# A minibinder against a putative pterin-4-alpha-carbinolamine dehydratase

The surface that the binder covered on this putative pterin-4-alpha-carbinolamine dehydratase consisted mainly of a helix, a neighbouring strand and adjoining loops. Aromatic and aliphatic side chains lay there among amides and charged groups.

Target sequence: MVKRLTDEDRHAALRELPGWSAAEGREAIARTFVFKDFNEAFGFMARVALIAEKHDHHPEWRNVYKTVEVVLTTHDAGGVTARDIDLARAMNAIAAQLSPR

The binder was a chain of 91 residues with three helices.

Starting sequence: SDVENAPAMRMLREILDTFVEQYDGRLRAHREEGDEAGVRRVKAEIREFGAAFLREHMPEIREAAAEFGLAEEFAAFERLARRGVPALLRR

Predicted complex (target, then binder):
């Protein structure tokens, strides 16, 4: 149902998503978030998890201490969709609420 | 409900479990060395993580959840967070 964005639409969306870029070698977008400590990183991930469940769209992510590496793609569409862009936007908003200082 | 078993909640549980396993490994290492001071030190770190999370982040997360209309998701998250530290301290 949700369609993969064209390269042009994906690039346009990325221009409005600070910290996000095309993932190397994949039809995906990626960002690495760095927080103050594990408590803050886990708090970020907990908030994102709740939103992901509400919208039934989930990130690929990896946490190492205060760092959260995120990759977003829509597997059924074979690439990046508006759902990935919306989740990226939500992640940026959540991270801003947790502002490091 | 299936909130605990949902994909993102499963991923979050796995991240917390990995963090808990790191502390458990440190506890075992000190015990194998007969280092009781080391065991007490690791347990103090576990308690401080729990206290810091409740003090520094839980109110902010609750507030954010309310802003997003996610009160029930927050309740599930809070239950998850409250179980991890006591389980470690019993080891």

All structures and effects described here came from computation rather than experiment. Each mutant was made from the baseline, the best binder up to that point, and compared with it. Mutations always refer to the binder.

## p.Ile15Leu and p.Phe74Leu

Ile15, in the binder's first helix, rested against target Phe38, Phe42, Met45 and Asn63, while binder Phe74, in the third helix, had no lasting contact. With leucine at both positions, predicted affinity was essentially unchanged, and the baseline stood. Leu15 met target Phe42, Met45 and Ala46, and Leu74 found no partner. One aliphatic isomer apparently covered this nonpolar patch as well as the other.

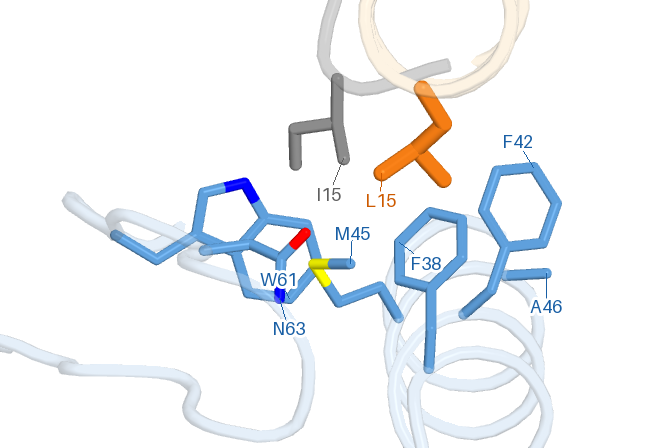
The p.Ile15Leu site, with the old side chain gray, the new one orange, and target residues including Phe42, Met45 and Ala46 blue. Here and below, any dashes link polar atoms that lie close in one sampled model; a bond that most other predictions lack is treated as absent in the text.

## p.Thr18Asn and p.Phe68Val

Neither Thr18 in the first helix nor Phe68 in the second had a steady hold on the target. The mutant carrying asparagine and valine was predicted to bind far better and became the baseline.

The binder shifted its position, with Asn18 hydrogen bonding to target Asn63 and Val68 lying against target Glu53 and Lys54. An amide can both donate and accept hydrogen bonds, and the smaller valine may have allowed a closer fit, but their contributions could not be separated.

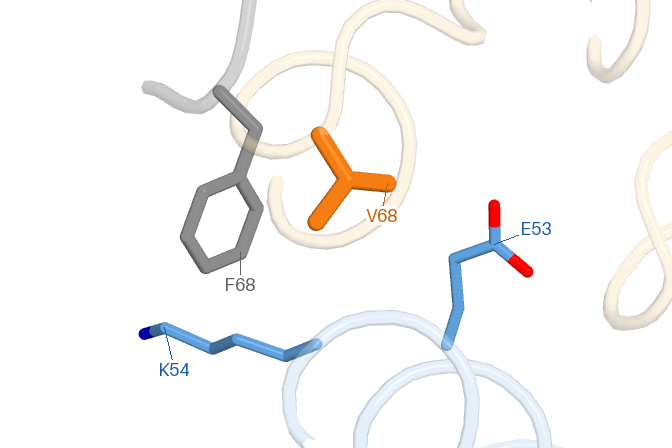
The p.Phe68Val site beside target Glu53 and Lys54, with the old binder superimposed on the new pose.

## p.Ala64Leu

Ala64, in the binder's second helix, touched only target Leu50. Leucine here raised predicted affinity and was carried forward. The longer side chain reached target Arg47 and Ile51 as well, probably burying nonpolar surface that a methyl group had left uncovered.

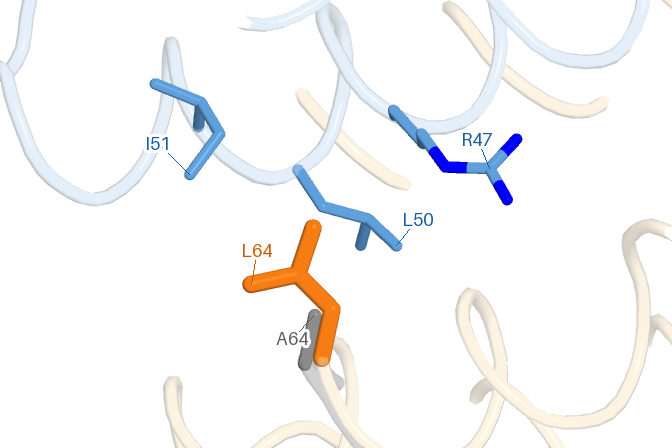
The p.Ala64Leu site with target Arg47, Leu50 and Ile51.

## p.Gln22Ile and p.Glu45Thr

Gln22, in the binder's first helix, lay against target Phe38 and Val64 and hydrogen bonded to the target's Asn63 side chain and Asn63 and Tyr65 backbone. Binder Glu45, in the second helix, grazed target Tyr65. The mutant was predicted to bind worse and was dropped.

Ile22 kept only the contact with target Phe38, and Thr45 made none. Isoleucine branches at its β-carbon and may have sat poorly in the helix, although an effect of Thr45 could not be excluded.

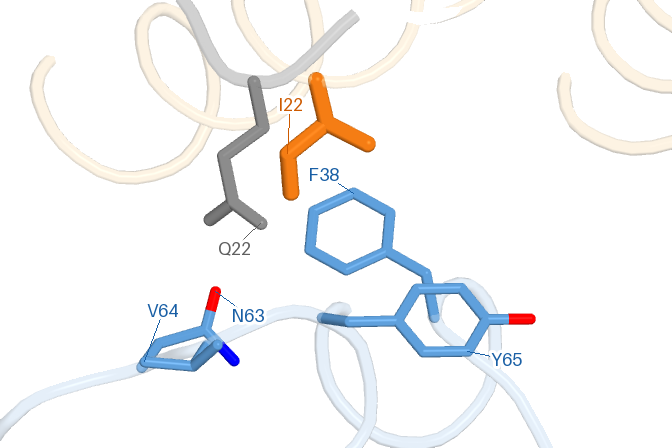
The p.Gln22Ile site with target Phe38, Asn63, Val64 and Tyr65.

## p.Asn5Tyr and p.Gln22Val

Valine replaced the same strand-binding Gln22, and tyrosine replaced Asn5, a binder loop residue without a regular partner. Predicted affinity fell, so neither was kept. Neither new side chain engaged the target, and binder Asn18 lost its bond to the backbone of target Asn63. A β-branched residue at position 22 was again a plausible cause.

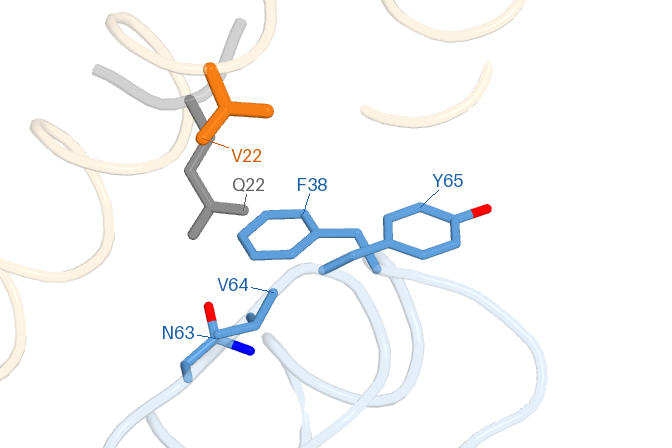
The p.Gln22Val site with target Phe38, Asn63, Val64 and Tyr65.

## p.Ile15Arg and p.Ala52Thr

In this baseline, binder Ile15 covered target Phe42, Met45 and Trp61, and binder Ala52, in the second helix, brushed target Asn39. The mutant had lower predicted affinity and was set aside.

Arg15 touched target Phe42 and hydrogen bonded to target Asn63, while Thr52 settled against target Asn39. Nearby, binder Met11 lost target Ala49, His58 and Pro59. Placing a charge on a nonpolar patch probably cost more than the new bond returned.

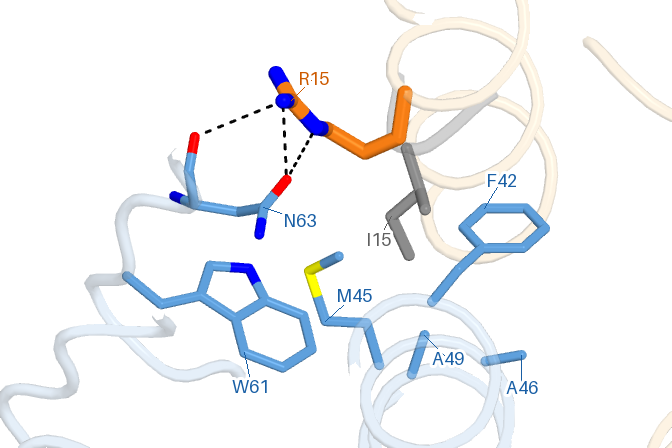
The p.Ile15Arg site with target Phe42, Met45, Trp61 and Asn63.

## p.Asn18Thr and p.His57Trp

Binder Asn18 bonded to both the side chain and backbone of target Asn63. His57, in the binder's second helix, bonded to target Asn39 and Arg47 and lay over target Gly43. Restoring threonine and introducing tryptophan gave a far lower predicted affinity, and the baseline was retained.

Thr18 scarcely reached target Asn63. Trp57 kept the bond to target Asn39 and extended to target Leu98, but no longer bonded to target Arg47. Loss of the Asn18 amide, crowding by the indole, or both could have been responsible.

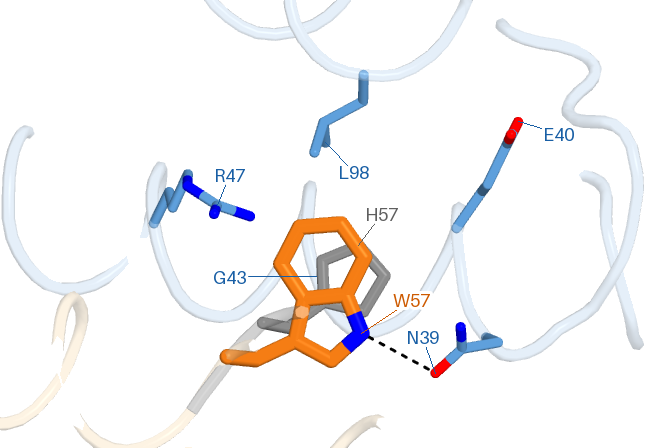
The p.His57Trp site with target Asn39, Gly43, Arg47 and Leu98.

## p.Ile15Leu and p.Leu16Phe

Binder Ile15 sat on target Phe42, Met45 and Trp61, whereas its neighbour Leu16 only skimmed target Phe42. This mutant was predicted to bind about as well as the baseline and was not adopted. Leu15 exchanged target Trp61 for Ala46, and Phe16 remained peripheral, which suggested that its ring buried little extra surface.

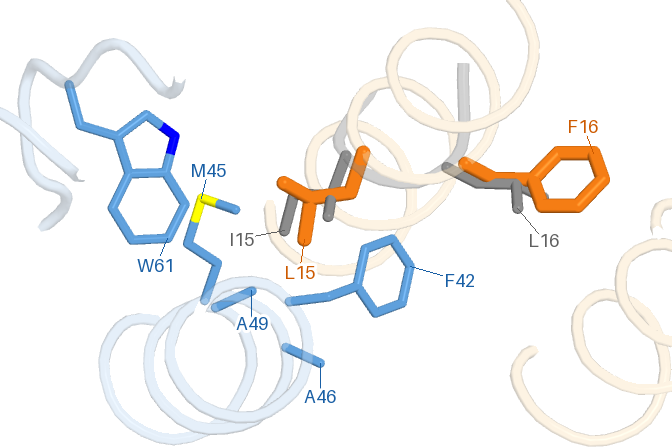
The p.Ile15Leu and p.Leu16Phe sites with target Phe42, Met45, Ala46 and Trp61.

## p.Ala8Arg and p.Phe19Met

In the binder's first helix, Ala8 contacted target Glu53 and Phe19 contacted target Phe38. With arginine and methionine in their places, predicted affinity was higher, and both entered the baseline.

Met19 spanned target Phe38 and Phe42, while Arg8 made only glancing contact with target Glu53 and formed no salt bridge. A flexible thioether fitting against both rings seemed the likelier explanation, though neither mutation was tested alone.

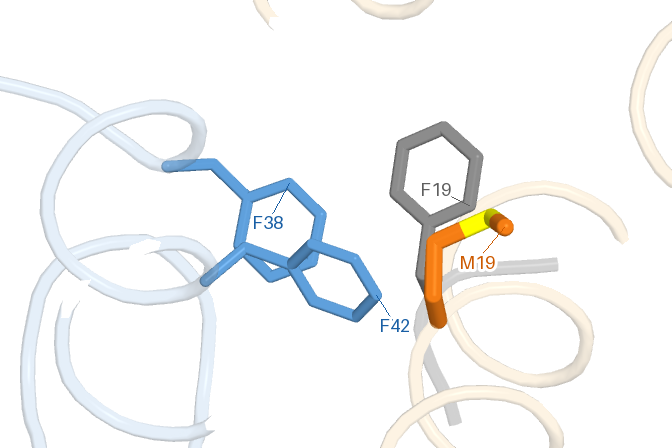
The p.Phe19Met site with target Phe38 and Phe42.

## p.Ala52Ser and p.His57Gln

Binder Ala52 lay just within reach of target Asn39, and binder His57 bonded to target Asn39 and Arg47. Serine and glutamine made no appreciable difference to predicted affinity and were not kept. Ser52 stayed marginal, but Gln57 bonded to both of histidine's partners, so its amide appeared to be an adequate substitute for the imidazole.

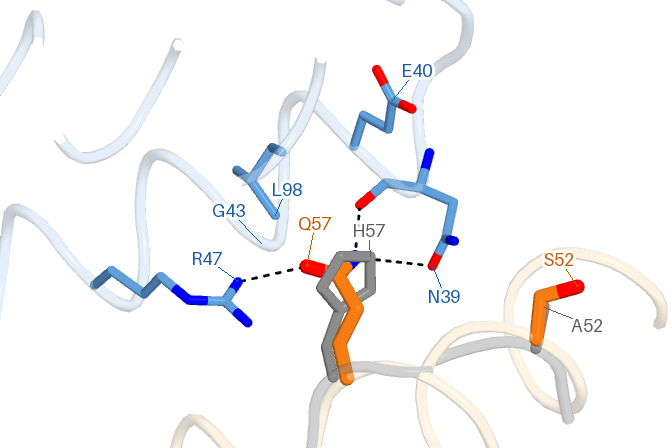
The p.His57Gln and p.Ala52Ser sites with target Asn39, Gly43 and Arg47.

## p.Ile15Leu

Binder Ile15, now touching target Phe42, Met45, Ala46 and Trp61, was changed to leucine on its own. Predicted affinity held level, and isoleucine stayed. Leu15 kept these partners except Trp61, supporting the view that nonpolar character mattered more here than the branching pattern.

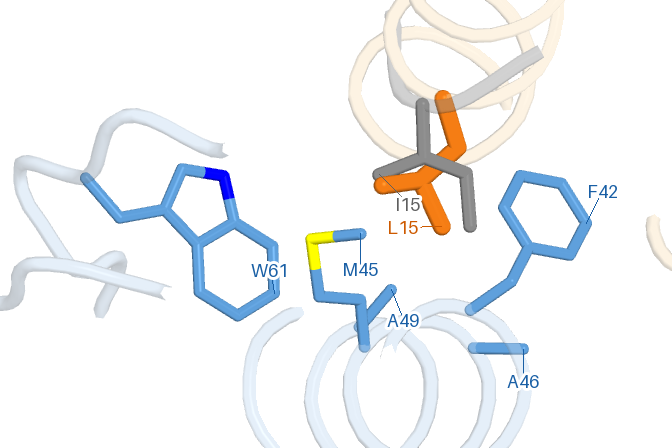
The p.Ile15Leu site with target Phe42, Met45, Ala46 and Trp61.

## p.Gln22Asn and p.His57Gln

Binder Gln22 bonded to target Asn63 and the Tyr65 backbone, while binder His57 bridged target Asn39 and Arg47. The mutant was predicted to bind much like the baseline, which remained in place. The shorter Asn22 hardly reached target Asn63, and Gln57 bonded only to target Arg47. The lost bonds may have been worth little, as often happens where water competes for polar groups.

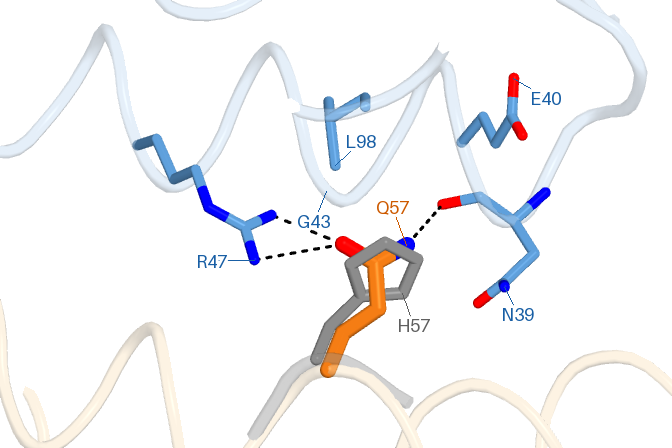
The p.His57Gln site with target Asn39, Gly43 and Arg47.

## p.Phe49Leu and p.Leu64Lys

On the binder's second helix, Phe49 rested on target Phe38, Asn39 and Phe42, and Leu64 on target Arg47 and Leu50. Predicted affinity dropped sharply with leucine and lysine, and the pair was discarded.

Leu49 lost target Phe42, as did binder Met19, and Lys64 retained only target Leu50. Lysine put a positive charge near target Arg47 where leucine had been favorable, a likely source of the penalty, although the smaller residue at position 49 may have contributed.

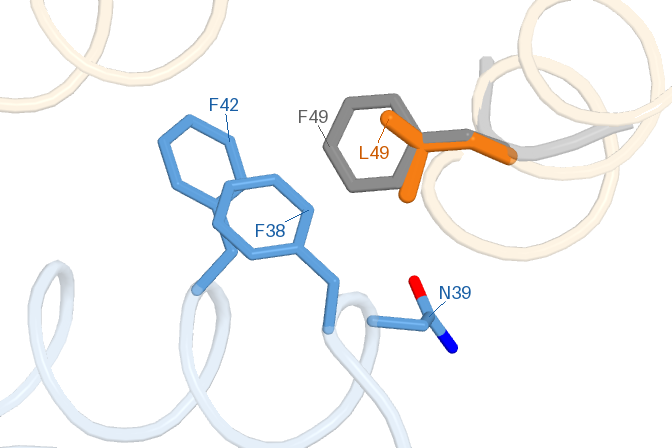
The p.Phe49Leu site with target Phe38, Asn39 and Phe42.

## p.Gln22Leu

Leucine alone replaced binder Gln22, which had engaged target Asn63, Val64 and Tyr65. Predicted binding was neither better nor worse, and glutamine was retained. Leu22 touched only target Phe38. The hydrogen bonds thus seemed replaceable, and the earlier losses with isoleucine and valine more likely reflected β-branching or the accompanying mutations.

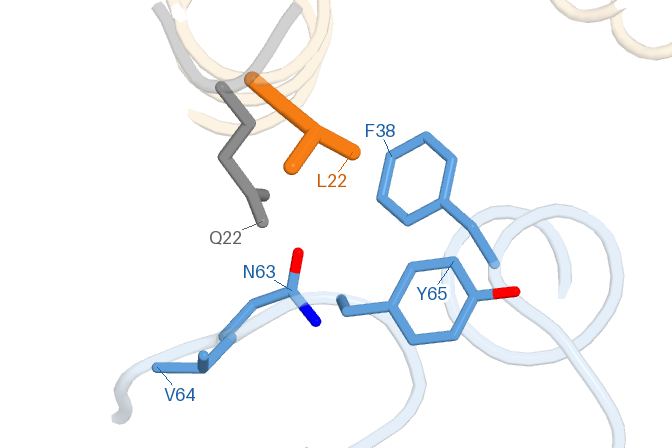
The p.Gln22Leu site with target Phe38, Asn63, Val64 and Tyr65.

## p.Met11Gln and p.Gln22His

Met11, in the binder's first helix, nestled among target Ala49, Ala52, His58, Pro59 and Trp61, while binder Gln22 lay along the target strand. This mutant was predicted to bind worse and went no further.

Gln11 lost target Ala52 and Pro59, and His22 had no stable contact. Since position 22 had tolerated losing its bonds, a polar amide in methionine's largely nonpolar niche was the more probable cause.

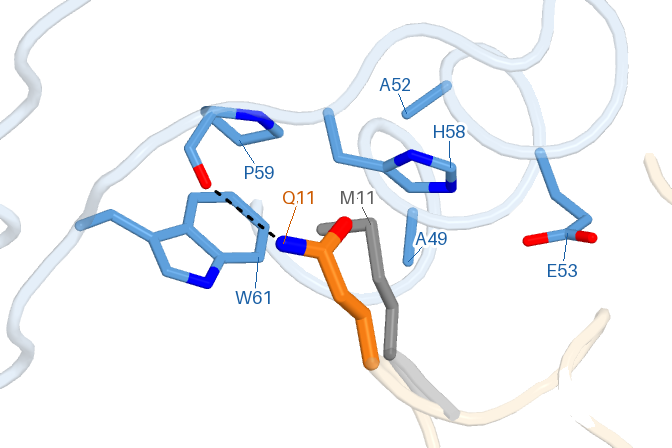
The p.Met11Gln site with target Ala49, Ala52, His58, Pro59 and Trp61.

## p.Pro7Arg and p.Phe49Asn

Pro7, early in the binder's first helix, grazed target Glu53, and binder Phe49 covered target Phe38, Asn39 and Phe42. Arginine and asparagine left predicted affinity about where it was, and the baseline did not change.

Arg7 found no partner, while Asn49 made a backbone hydrogen bond with target Asn39. The contacts did not readily explain why the ring was dispensable, but the result pointed further toward Lys64 as the earlier liability.

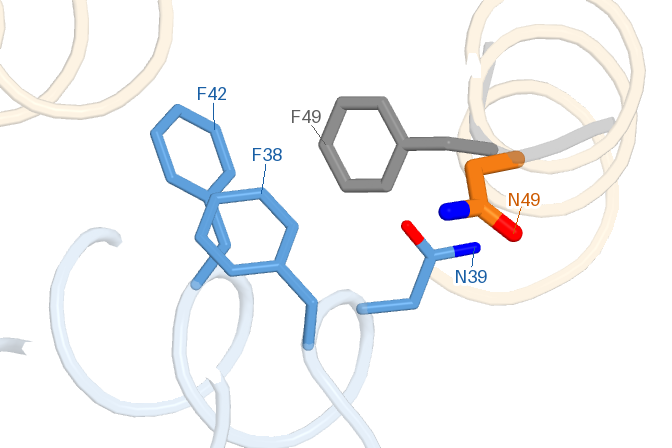
The p.Phe49Asn site with target Phe38, Asn39 and Phe42.

## p.Glu60Gln

Glu60, in the binder's second helix, formed a salt bridge with target Arg47 and a hydrogen bond with target Gln97. Neutral glutamine gave a similar predicted affinity and was not taken up. It still hydrogen bonded to target Arg47, suggesting that the charge pair offered little net advantage.

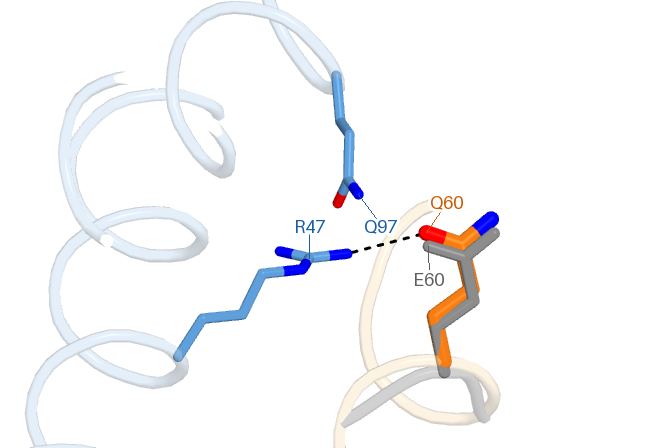
The p.Glu60Gln site with target Arg47 and Gln97.

## p.Glu60Asp and p.Ala81Phe

Aspartate replaced binder Glu60, the partner of target Arg47 and Gln97, and phenylalanine replaced Ala81, which had no steady contact from the binder's third helix. The mutant was predicted to bind better and became the baseline.

Asp60 only brushed target Arg47, whereas Phe81 reached target Phe42. The added aromatic packing probably outweighed any loss of polar contacts, though the two mutations were not separated.

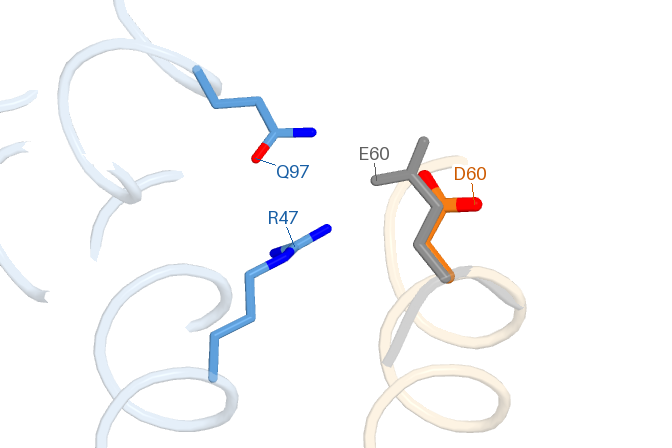
The p.Glu60Asp site with target Arg47 and Gln97.

## The resulting binder and the target's preferences

The best design combined p.Ala8Arg, p.Thr18Asn, p.Phe19Met, p.Glu60Asp, p.Ala64Leu, p.Phe68Val and p.Ala81Phe. It was predicted to bind far better than the starting binder, and its interface was modelled with confidence.

Final sequence: SDVENAPRMRMLREILDNMVEQYDGRLRAHREEGDEAGVRRVKAEIREFGAAFLREHMPDIRELAAEVGLAEEFAAFERLFRRGVPALLRR

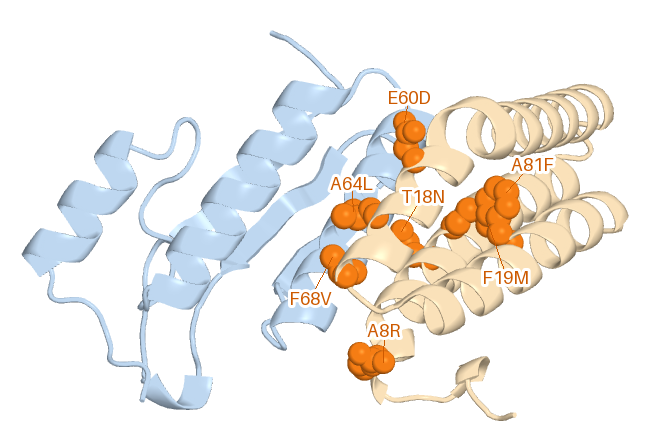
The final complex, with the target pale blue, the binder pale orange and side chains that differ from the start as orange spheres.

The predictions favored nonpolar cover along the target helix: binder Met11 in the niche by target Trp61, isoleucine or leucine at binder position 15, and binder Leu64 over target Leu50, the only gain traced to a single mutation. Binder Met19 and Phe81, both against target Phe42, and the compact Val68, by target Lys54, each arrived in a favorable pair.

At the polar margins, the predictions favored binder Asn18 opposite target Asn63, and histidine or glutamine at binder position 57 near target Asn39 and Arg47. The binder's Gln22 hydrogen bonds, Phe49 ring and Glu60 salt bridge appeared replaceable. The changes to avoid, all inferred from paired mutations, were positive charge at binder positions 15 and 64, a polar amide at 11, β-branching at 22, and threonine at 18 together with tryptophan at 57.